# Mutational Analysis of a Nanobody Designed Against a Tequatrovirus Homing Endonuclease

The target was a homing endonuclease from Tequatrovirus.

Target sequence: MKKYFTIYKTEILNLKTGIKKYYYGRHITNNINDSYVGSGNYIERVKVSNDHILSKTVLEVFDNYDKMVQAEILYIMAGKLKYGKNCVNLSYGGGG

Starting nanobody, numbered sequentially along the chain: QVQLVESGGGLVQTGDSLRLSCAASGRTSIVLSMGWFRQAPGKERELVAAISIASGSTYYADFAKGRFTISRDNAKNMLYLRMSSLKPEDTAVYYCAAGLFPTYSSREEDYDYWGQGTQVTVSS

Here is the predicted structure of the unmutated complex.
């Protein structure tokens, strides 16, 4: 089975407020179309909420782990610059 | 926080070549992707070519493949589009765009900074 080193974006729509938030992460998978949407603290809380819709988009695929981890840092930095407080990443990546 | 200024447009003949330039200034260190878009009269703005600053990877729309070349001079913060074998249907306003994310996109909403555009007119 081929292993994919991916960077993804999860969009989180709050149905009560209409506010959309964004999460950027890395995901290693043998199925690029799997249902994975993230595993950070914020993601885990909203996944069980009937008031939120989450959708994942795979943004980039790499051929090795180190390129993926370095890219994750750049995507999170970009997300924070573009979306401010609506980018819900707590750290700049690299560690999980 | 990033300003983009295009230049190099003009009136040319069918078959001619032309190089467009885009000067980036301001907080350019946050720019991780750049691209050229064009908008012909009565049409939607469309991607022509794009480049990832981090990887150097390039993308070309089908109409541009084999005729147009995107390139960047990192030291001068310049983006270029060399267009050859120009046709009347290439007549459009050409826009430079810059994005915060490291990969390129064909969607204009994924680019955060835009130039004012430069007119290219190709006569038959």
């Amino acid at each position: 089975m081929k292993k994919y080193f991916t960077i993804y974006k999860t969009e989180i729509l709050n149905l009560k407020t209409g506010i959309k938030k964004y999460y950027y992460g890395r995901h290693i998978t043998n199925n690029i179309n799997d249902s994975y949407v993230g595993s950070g603290n914020y993601i885990e809380r909203v996944k069980v909420s009937n008031d939120h819709i989450l959708s994942k988009t795979v943004l980039e695929v790499f051929d090795n782990y180190d390129k993926m981890v370095q890219a994750e840092i750049l995507y999170i930095m970009a997300g924070k610059l573009k979306y401010g407080k609506n980018c819900v990443n707590l750290s700049y990546g690299g560690g999980g | 926080q990033v300003q983009l200024v295009e230049s190099g447009g003009g009136l040319v003949q069918t078959g001619d070549s032309l190089r467009l330039s885009c000067a980036a200034s301001g907080r350019t260190s946050i720019v991780l992707s750049m691209g050229w878009f064009r908008q012909a009269p009565g049409k939607e703005r469309e991607l022509v070519a794009a480049i990832s600053i981090a990887s150097g990877s390039t993308y070309y729309a089908d109409f541009a493949k084999g005729r147009f070349t995107i390139s960047r001079d990192n030291a001068k913060n310049m983006l270029y589009l060399r267009m050859s074998s120009l046709k009347p249907e290439d007549t459009a306003v050409y826009y430079c765009a810059a994005g915060l994310f490291p990969t390129y996109s064909s969607r204009e909403e994924d680019y955060d900074y835009w130039g004012q555009g430069t007119q290219v007119t190709v006569s038959s």

All structures and effects on binding were computational predictions, not measurements.

## 1. Pro102→Ile

Pro102, in the nanobody's CDR3, rested against Leu74 and Tyr75 on a target helix. In silico, affinity fell sharply when it became isoleucine. The variant had no reliable pose, possibly because a β-branched side chain fitted poorly where proline had constrained the loop.

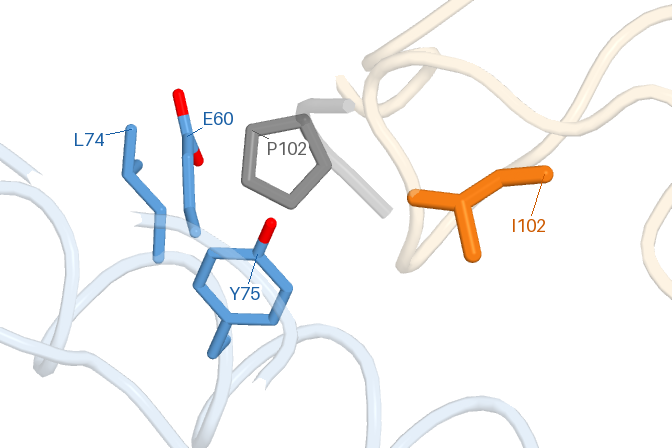
Pro102→Ile overlaid on the earlier pose, with the old side chain gray, the new one orange and target Glu60, Leu74 and Tyr75 blue. Throughout, dashed lines are the polar contacts of just the one model drawn; the description keeps to bonds found in a majority of the models.

## 2. Ala54→Leu

Ala54, in CDR2, had no consistent target contact. Predicted affinity stayed level with leucine, and the starting design remained the current lead. The longer side chain only grazed target Leu74, probably burying too little surface to matter.

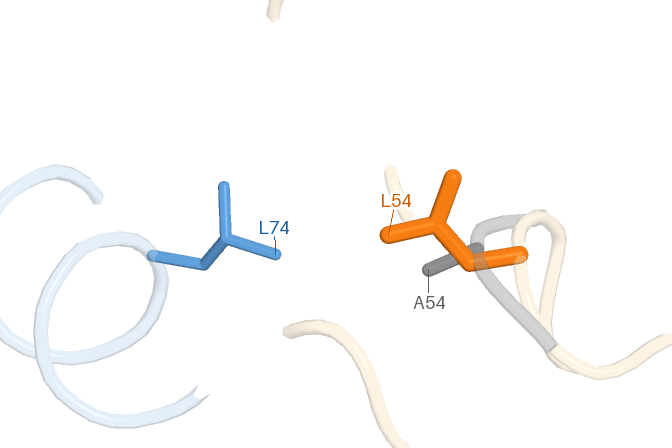
Ala54→Leu near target Leu74.

## 3. Leu100→Phe

Leu100, in CDR3, lay against the target's helical Ala78, Leu81 and Lys82. Modelling the phenylalanine variant suggested poorer binding. No dependable pose emerged, and the rigid ring may have been too bulky for this site.

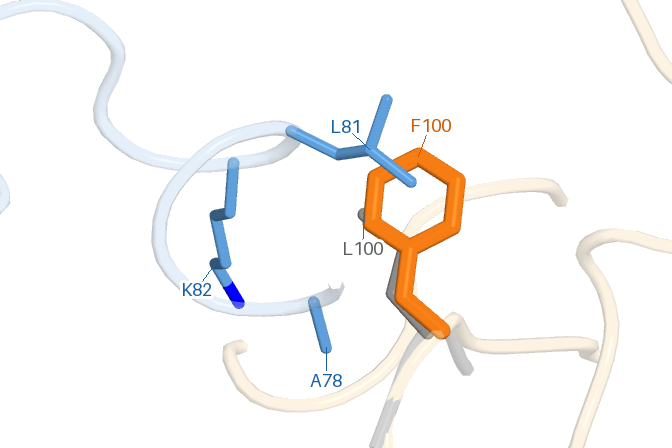
Leu100→Phe with target Ala78, Leu81 and Lys82.

## 4. Val31→Leu and Pro102→Trp

Val31, in CDR1, made no stable contact, while Pro102 touched target Leu74 and Tyr75. Together the mutations strengthened predicted binding, and this variant became the current lead.

The pose shifted, placing Trp102 against Glu60 on a target strand, while Leu31 remained uninvolved. The nanobody's Leu32 gained contact with target Tyr75, Ser52 hydrogen-bonded to Glu60, and Ala54 met Phe62. Engaging both strand and helix probably helped, although neither mutation was tested alone.

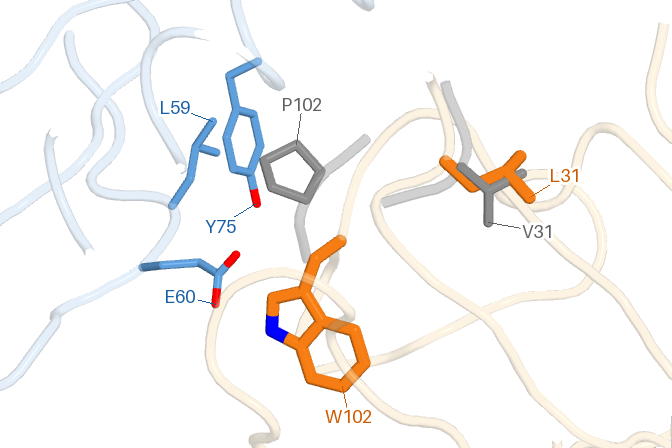
Pro102→Trp and Val31→Leu with target Leu59, Glu60 and Tyr75, the old binder overlaid on the new pose.

## 5. Ser52→Tyr and Ser55→Asp

Both CDR2 serines hydrogen-bonded to target Glu60, and Ser55 also touched Phe62. The effect of replacing them was a large drop in predicted binding. The variant could not be placed reliably. Tyrosine may have crowded the site, aspartate may have repelled Glu60, or both.

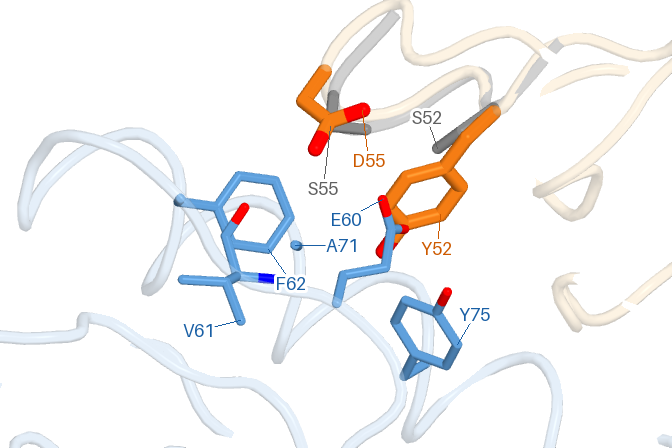
Ser52→Tyr and Ser55→Asp overlaid on the earlier pose, with target Glu60, Phe62 and Tyr75.

## 6. Ser29→His and Leu32→Glu

In CDR1, Ser29 brushed target Leu74, and Leu32 sat against Leu74 and Tyr75. Computed affinity declined steeply relative to the current lead. The pose became uncertain, plausibly because a carboxylate faced a hydrophobic patch, though the histidine could have contributed.

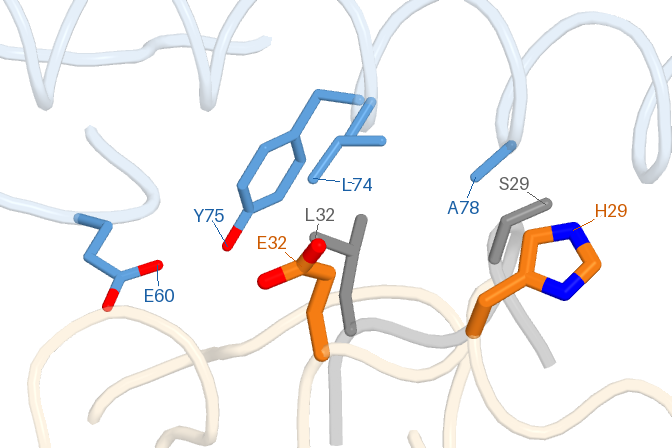
Ser29→His and Leu32→Glu near target Leu74 and Tyr75.

## 7. Ala54→Ser

The methyl group of Ala54 touched target Phe62. With serine, predicted affinity went down. Ser54 kept that contact and added a hydrogen bond to Glu60, which perhaps failed to repay the cost of desolvating a hydroxyl beside an aromatic ring.

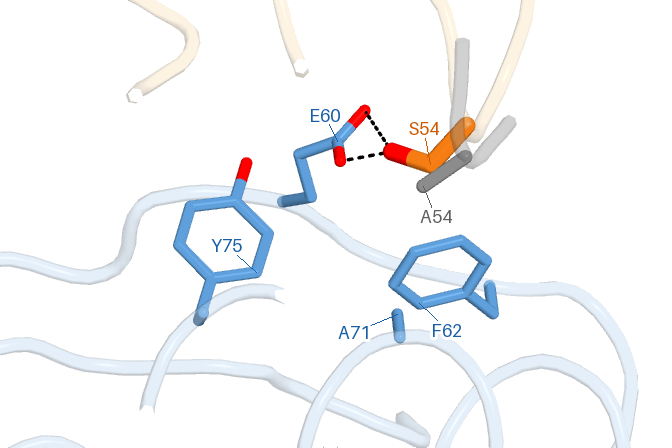
Ala54→Ser with target Glu60 and Phe62.

## 8. Trp102→Phe

Trp102 leaned on target Glu60. Calculations on the phenylalanine variant suggested unchanged binding, and tryptophan was retained. Phe102 preserved the contact and formed a backbone hydrogen bond to target Tyr75, so either aromatic residue appeared adequate.

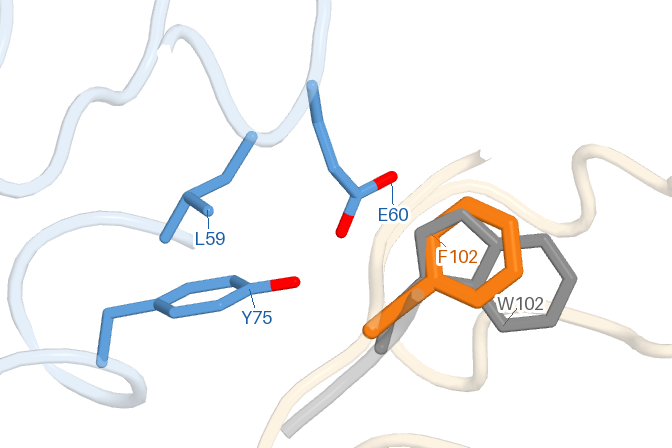
Trp102→Phe with target Leu59, Glu60 and Tyr75.

## 9. Phe101→Val

Phe101, in CDR3, contacted target Tyr24, Tyr75, Ala78, Gly79, Lys82 and Tyr83. Valine left predicted binding essentially unchanged and was not adopted. Val101 touched target Leu59 instead, while neighbouring Leu100 gained contact with target Ala78. The ring evidently offered little net benefit despite its extensive contacts.

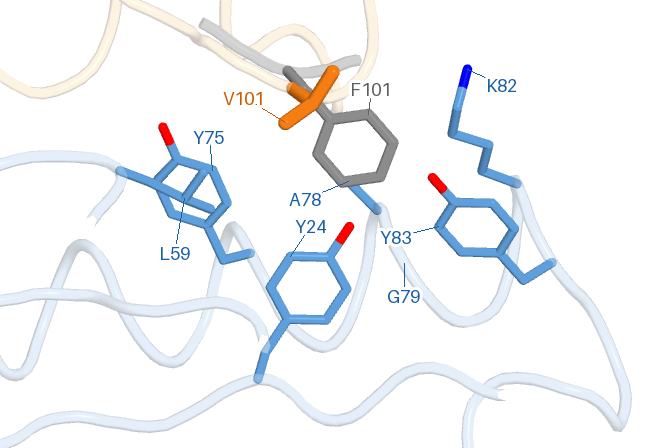
Phe101→Val with target Tyr24, Leu59, Tyr75 and Lys82.

## 10. Phe101→Ile

The same ring, spanning target Tyr24 and the helix around Ala78, was replaced with isoleucine. This did almost nothing to modelled binding, and the current lead stood. Ile101 reached target Lys9 and Leu59, Leu100 again met Ala78, and the Trp102 backbone hydrogen-bonded to Tyr75. These gains may have offset the lost contacts.

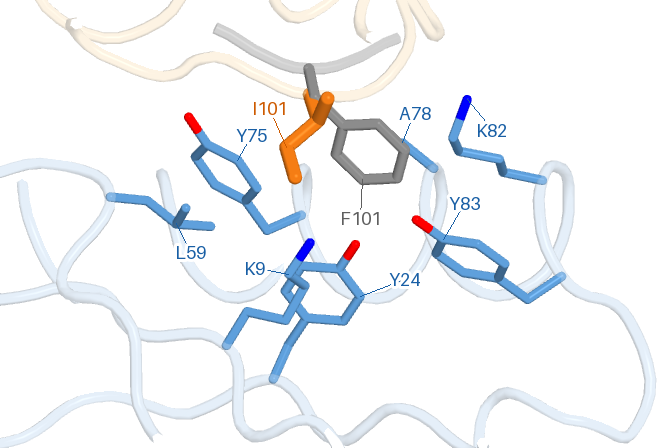
Phe101→Ile with target Lys9, Tyr24, Leu59 and Tyr75.

## 11. Leu32→Ile

Leu32 covered target Leu74 and Tyr75. In silico, the isoleucine variant's affinity fell below that of the current lead. Ile32 touched the same residues, so the contacts did not explain the decline; branching nearer the backbone may have worsened the fit.

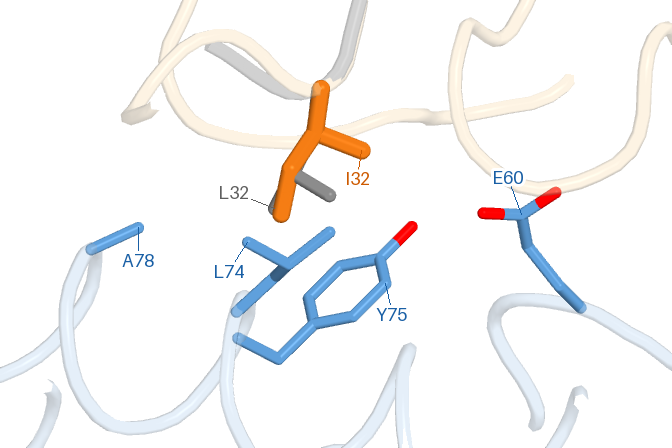
Leu32→Ile with target Leu74 and Tyr75.

## 12. Ser52→Leu

Ser52 formed a hydrogen bond with target Glu60. Predicted affinity was far lower with leucine, and no credible pose remained. Like the earlier tyrosine, leucine was much larger than serine, and it also lacked a hydroxyl. The position seemed to need a small hydrogen-bond donor.

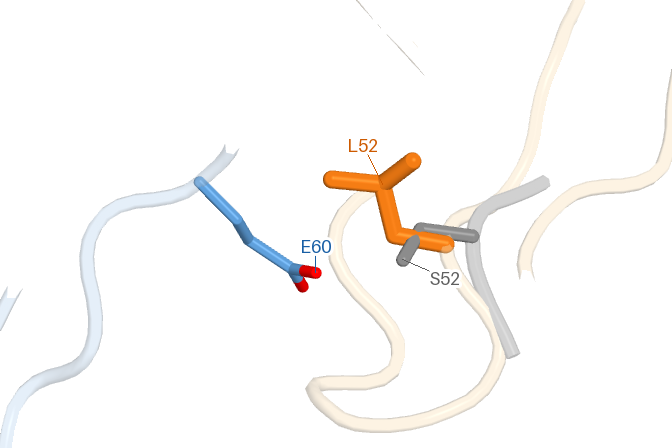
Ser52→Leu beside target Glu60.

## 13. Ala54→Tyr and Tyr104→Leu

Ala54 touched target Phe62, while Tyr104, in CDR3, skimmed Leu59, Glu60 and Val61. Modelling suggested comparable binding, and neither mutation was kept.

Tyr54 contacted target Phe62, Lys67, Gln70, Ala71 and Leu74 and hydrogen-bonded to the Lys67 backbone, whereas Leu104 only grazed Val58 and Leu59. Meanwhile, the nanobody's Ser55 lost contact with Phe62, and its Leu100 with Leu81. Gains and losses may have cancelled.

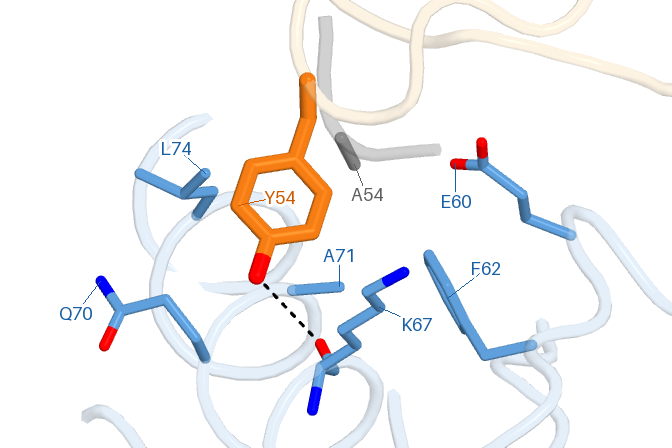
Ala54→Tyr with target Phe62, Lys67, Gln70, Ala71 and Leu74.

## 14. Ile30→Val and Ala54→Leu

Ile30, in CDR1, rested on target Leu81, and Ala54 on Phe62. The pair enhanced predicted binding and was carried forward.

Val30 retained Leu81, while Leu54 bridged target Phe62, Ala71, Leu74 and Tyr75. The Trp102 backbone also gained a hydrogen bond to Tyr75. Leucine had made no difference in the original pose, but the shifted pose apparently brought a hydrophobic patch within its reach. A contribution from Val30 could not be excluded.

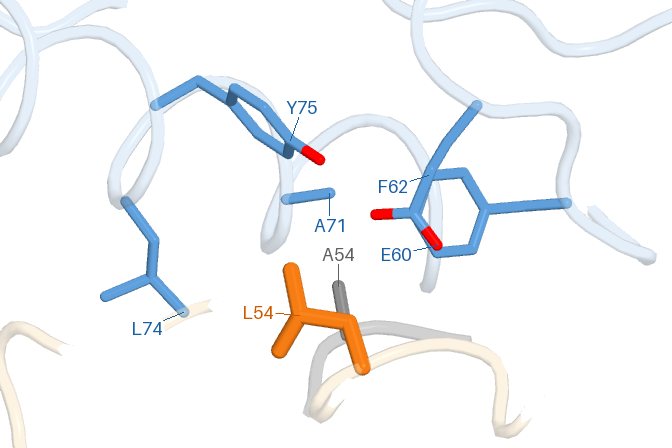
Ala54→Leu with target Phe62, Ala71, Leu74 and Tyr75.

## 15. Phe101→Ala

Phe101 still contacted target Tyr24, Tyr75, Ala78, Gly79, Lys82 and Tyr83. Shortening it to alanine improved computed binding, and the variant became the current lead.

Ala101 touched only Tyr75, but the nanobody's Leu100 gained contact with Ala78, and its Asp112 with Lys82. Removing bulk may have let CDR3 settle against the helix. Valine and isoleucine, tested on the previous lead, had perhaps freed too little room.

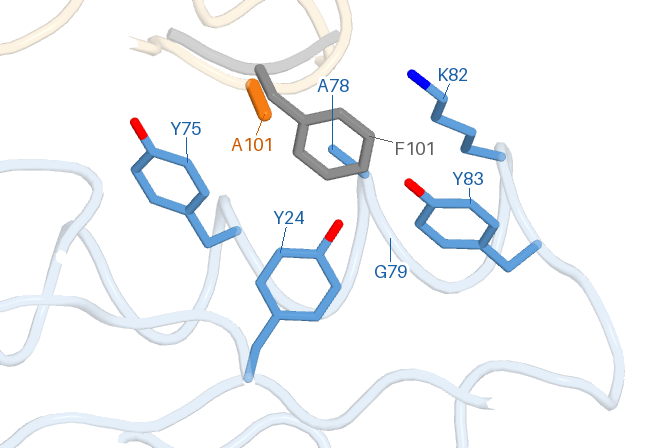
Phe101→Ala with target Tyr24, Tyr75, Ala78 and Lys82.

## 16. Ser55→Gln

Ser55 hydrogen-bonded to target Glu60 through both backbone and side chain. In silico, glutamine raised affinity, and this variant became the current lead.

Gln55 kept a hydrogen bond to Glu60, lay against Glu60 and Phe62, and added a bond to the Val61 backbone. The nanobody's Tyr104 also gained contact with Glu60 and a hydrogen bond to the Val61 backbone. The longer, neutral amide probably reached strand groups that serine could not.

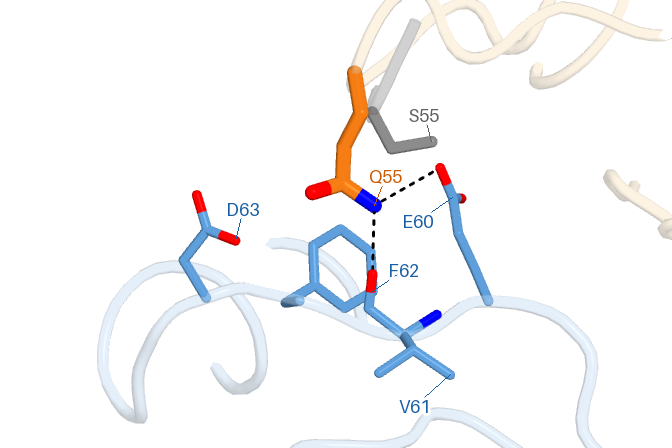
Ser55→Gln with target Glu60, Val61, Phe62 and Asp63.

## 17. Leu100→Gly

Leu100 lay across target Ala78, Leu81 and Lys82. Predicted affinity dropped with glycine. Gly100 scarcely reached Tyr75 and Ala78, and the nanobody's Arg27 lost contact with Leu81. Lost hydrophobic burial and a more flexible loop were the likely causes.

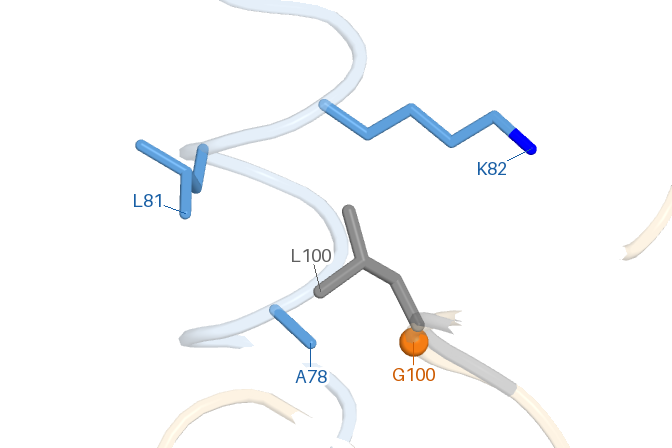
Leu100→Gly with target Ala78, Leu81 and Lys82.

## 18. Arg27→Phe

Arg27, in CDR1, rested against target Leu81. Calculations suggested similar binding with phenylalanine, and arginine was retained. Phe27 made no lasting contact, and the nanobody's Leu54 lost touch with target Leu74, so both interactions appeared to be minor.

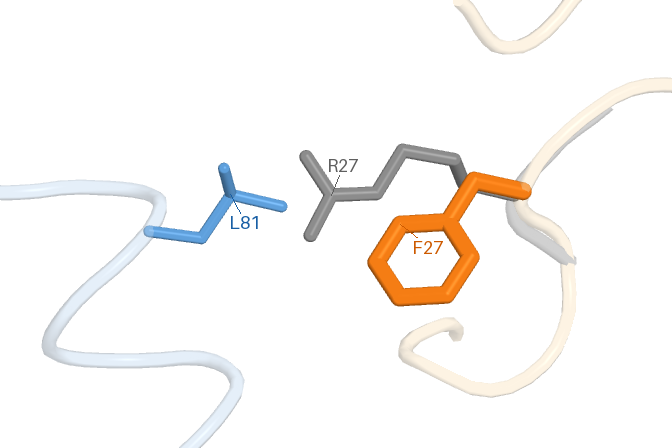
Arg27→Phe near target Leu81.

## Final design and target preferences

The best design was variant 16, carrying Ile30→Val, Val31→Leu, Ala54→Leu, Ser55→Gln, Phe101→Ala and Pro102→Trp. Its interface was modelled with confidence, and its predicted binding was far better than that of the starting nanobody.

Final sequence: QVQLVESGGGLVQTGDSLRLSCAASGRTSVLLSMGWFRQAPGKERELVAAISILQGSTYYADFAKGRFTISRDNAKNMLYLRMSSLKPEDTAVYYCAAGLAWTYSSREEDYDYWGQGTQVTVSS

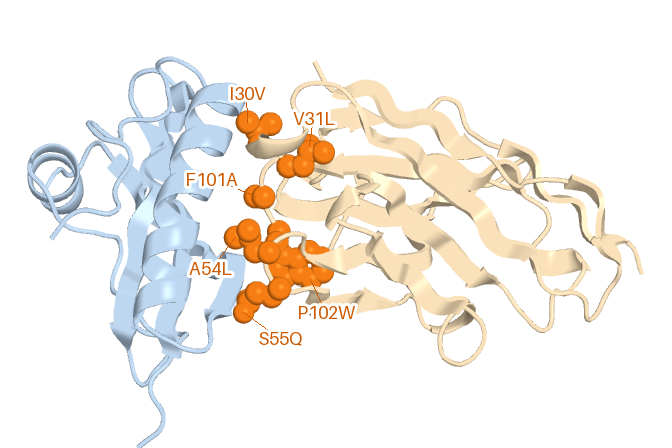
The final complex, with the target pale blue, the nanobody pale orange and the mutated side chains as orange spheres.

Along the target helix, the predictions favored aliphatic side chains of the appropriate shape: Leu32 against Leu74 and Tyr75, Leu100 against Ala78, Leu81 and Lys82, and Leu54 between the helix and Phe62. A small residue was preferred at nanobody position 101, and Asp112 formed a salt bridge with target Lys82, although it was never varied.

Along the target strand, they favored neutral hydrogen-bond donors, with Ser52 and Gln55 engaging Glu60, and Gln55 and Tyr104 engaging the Val61 backbone. Tryptophan or phenylalanine suited nanobody position 102, against Glu60.

The predictions argued against bulk at nanobody position 52, serine at 54, isoleucine at 32, phenylalanine or glycine at 100 and, in the original pose, isoleucine at 102. Acidic residues at 32 and 55 also looked unfavorable, though each was tested only alongside another mutation.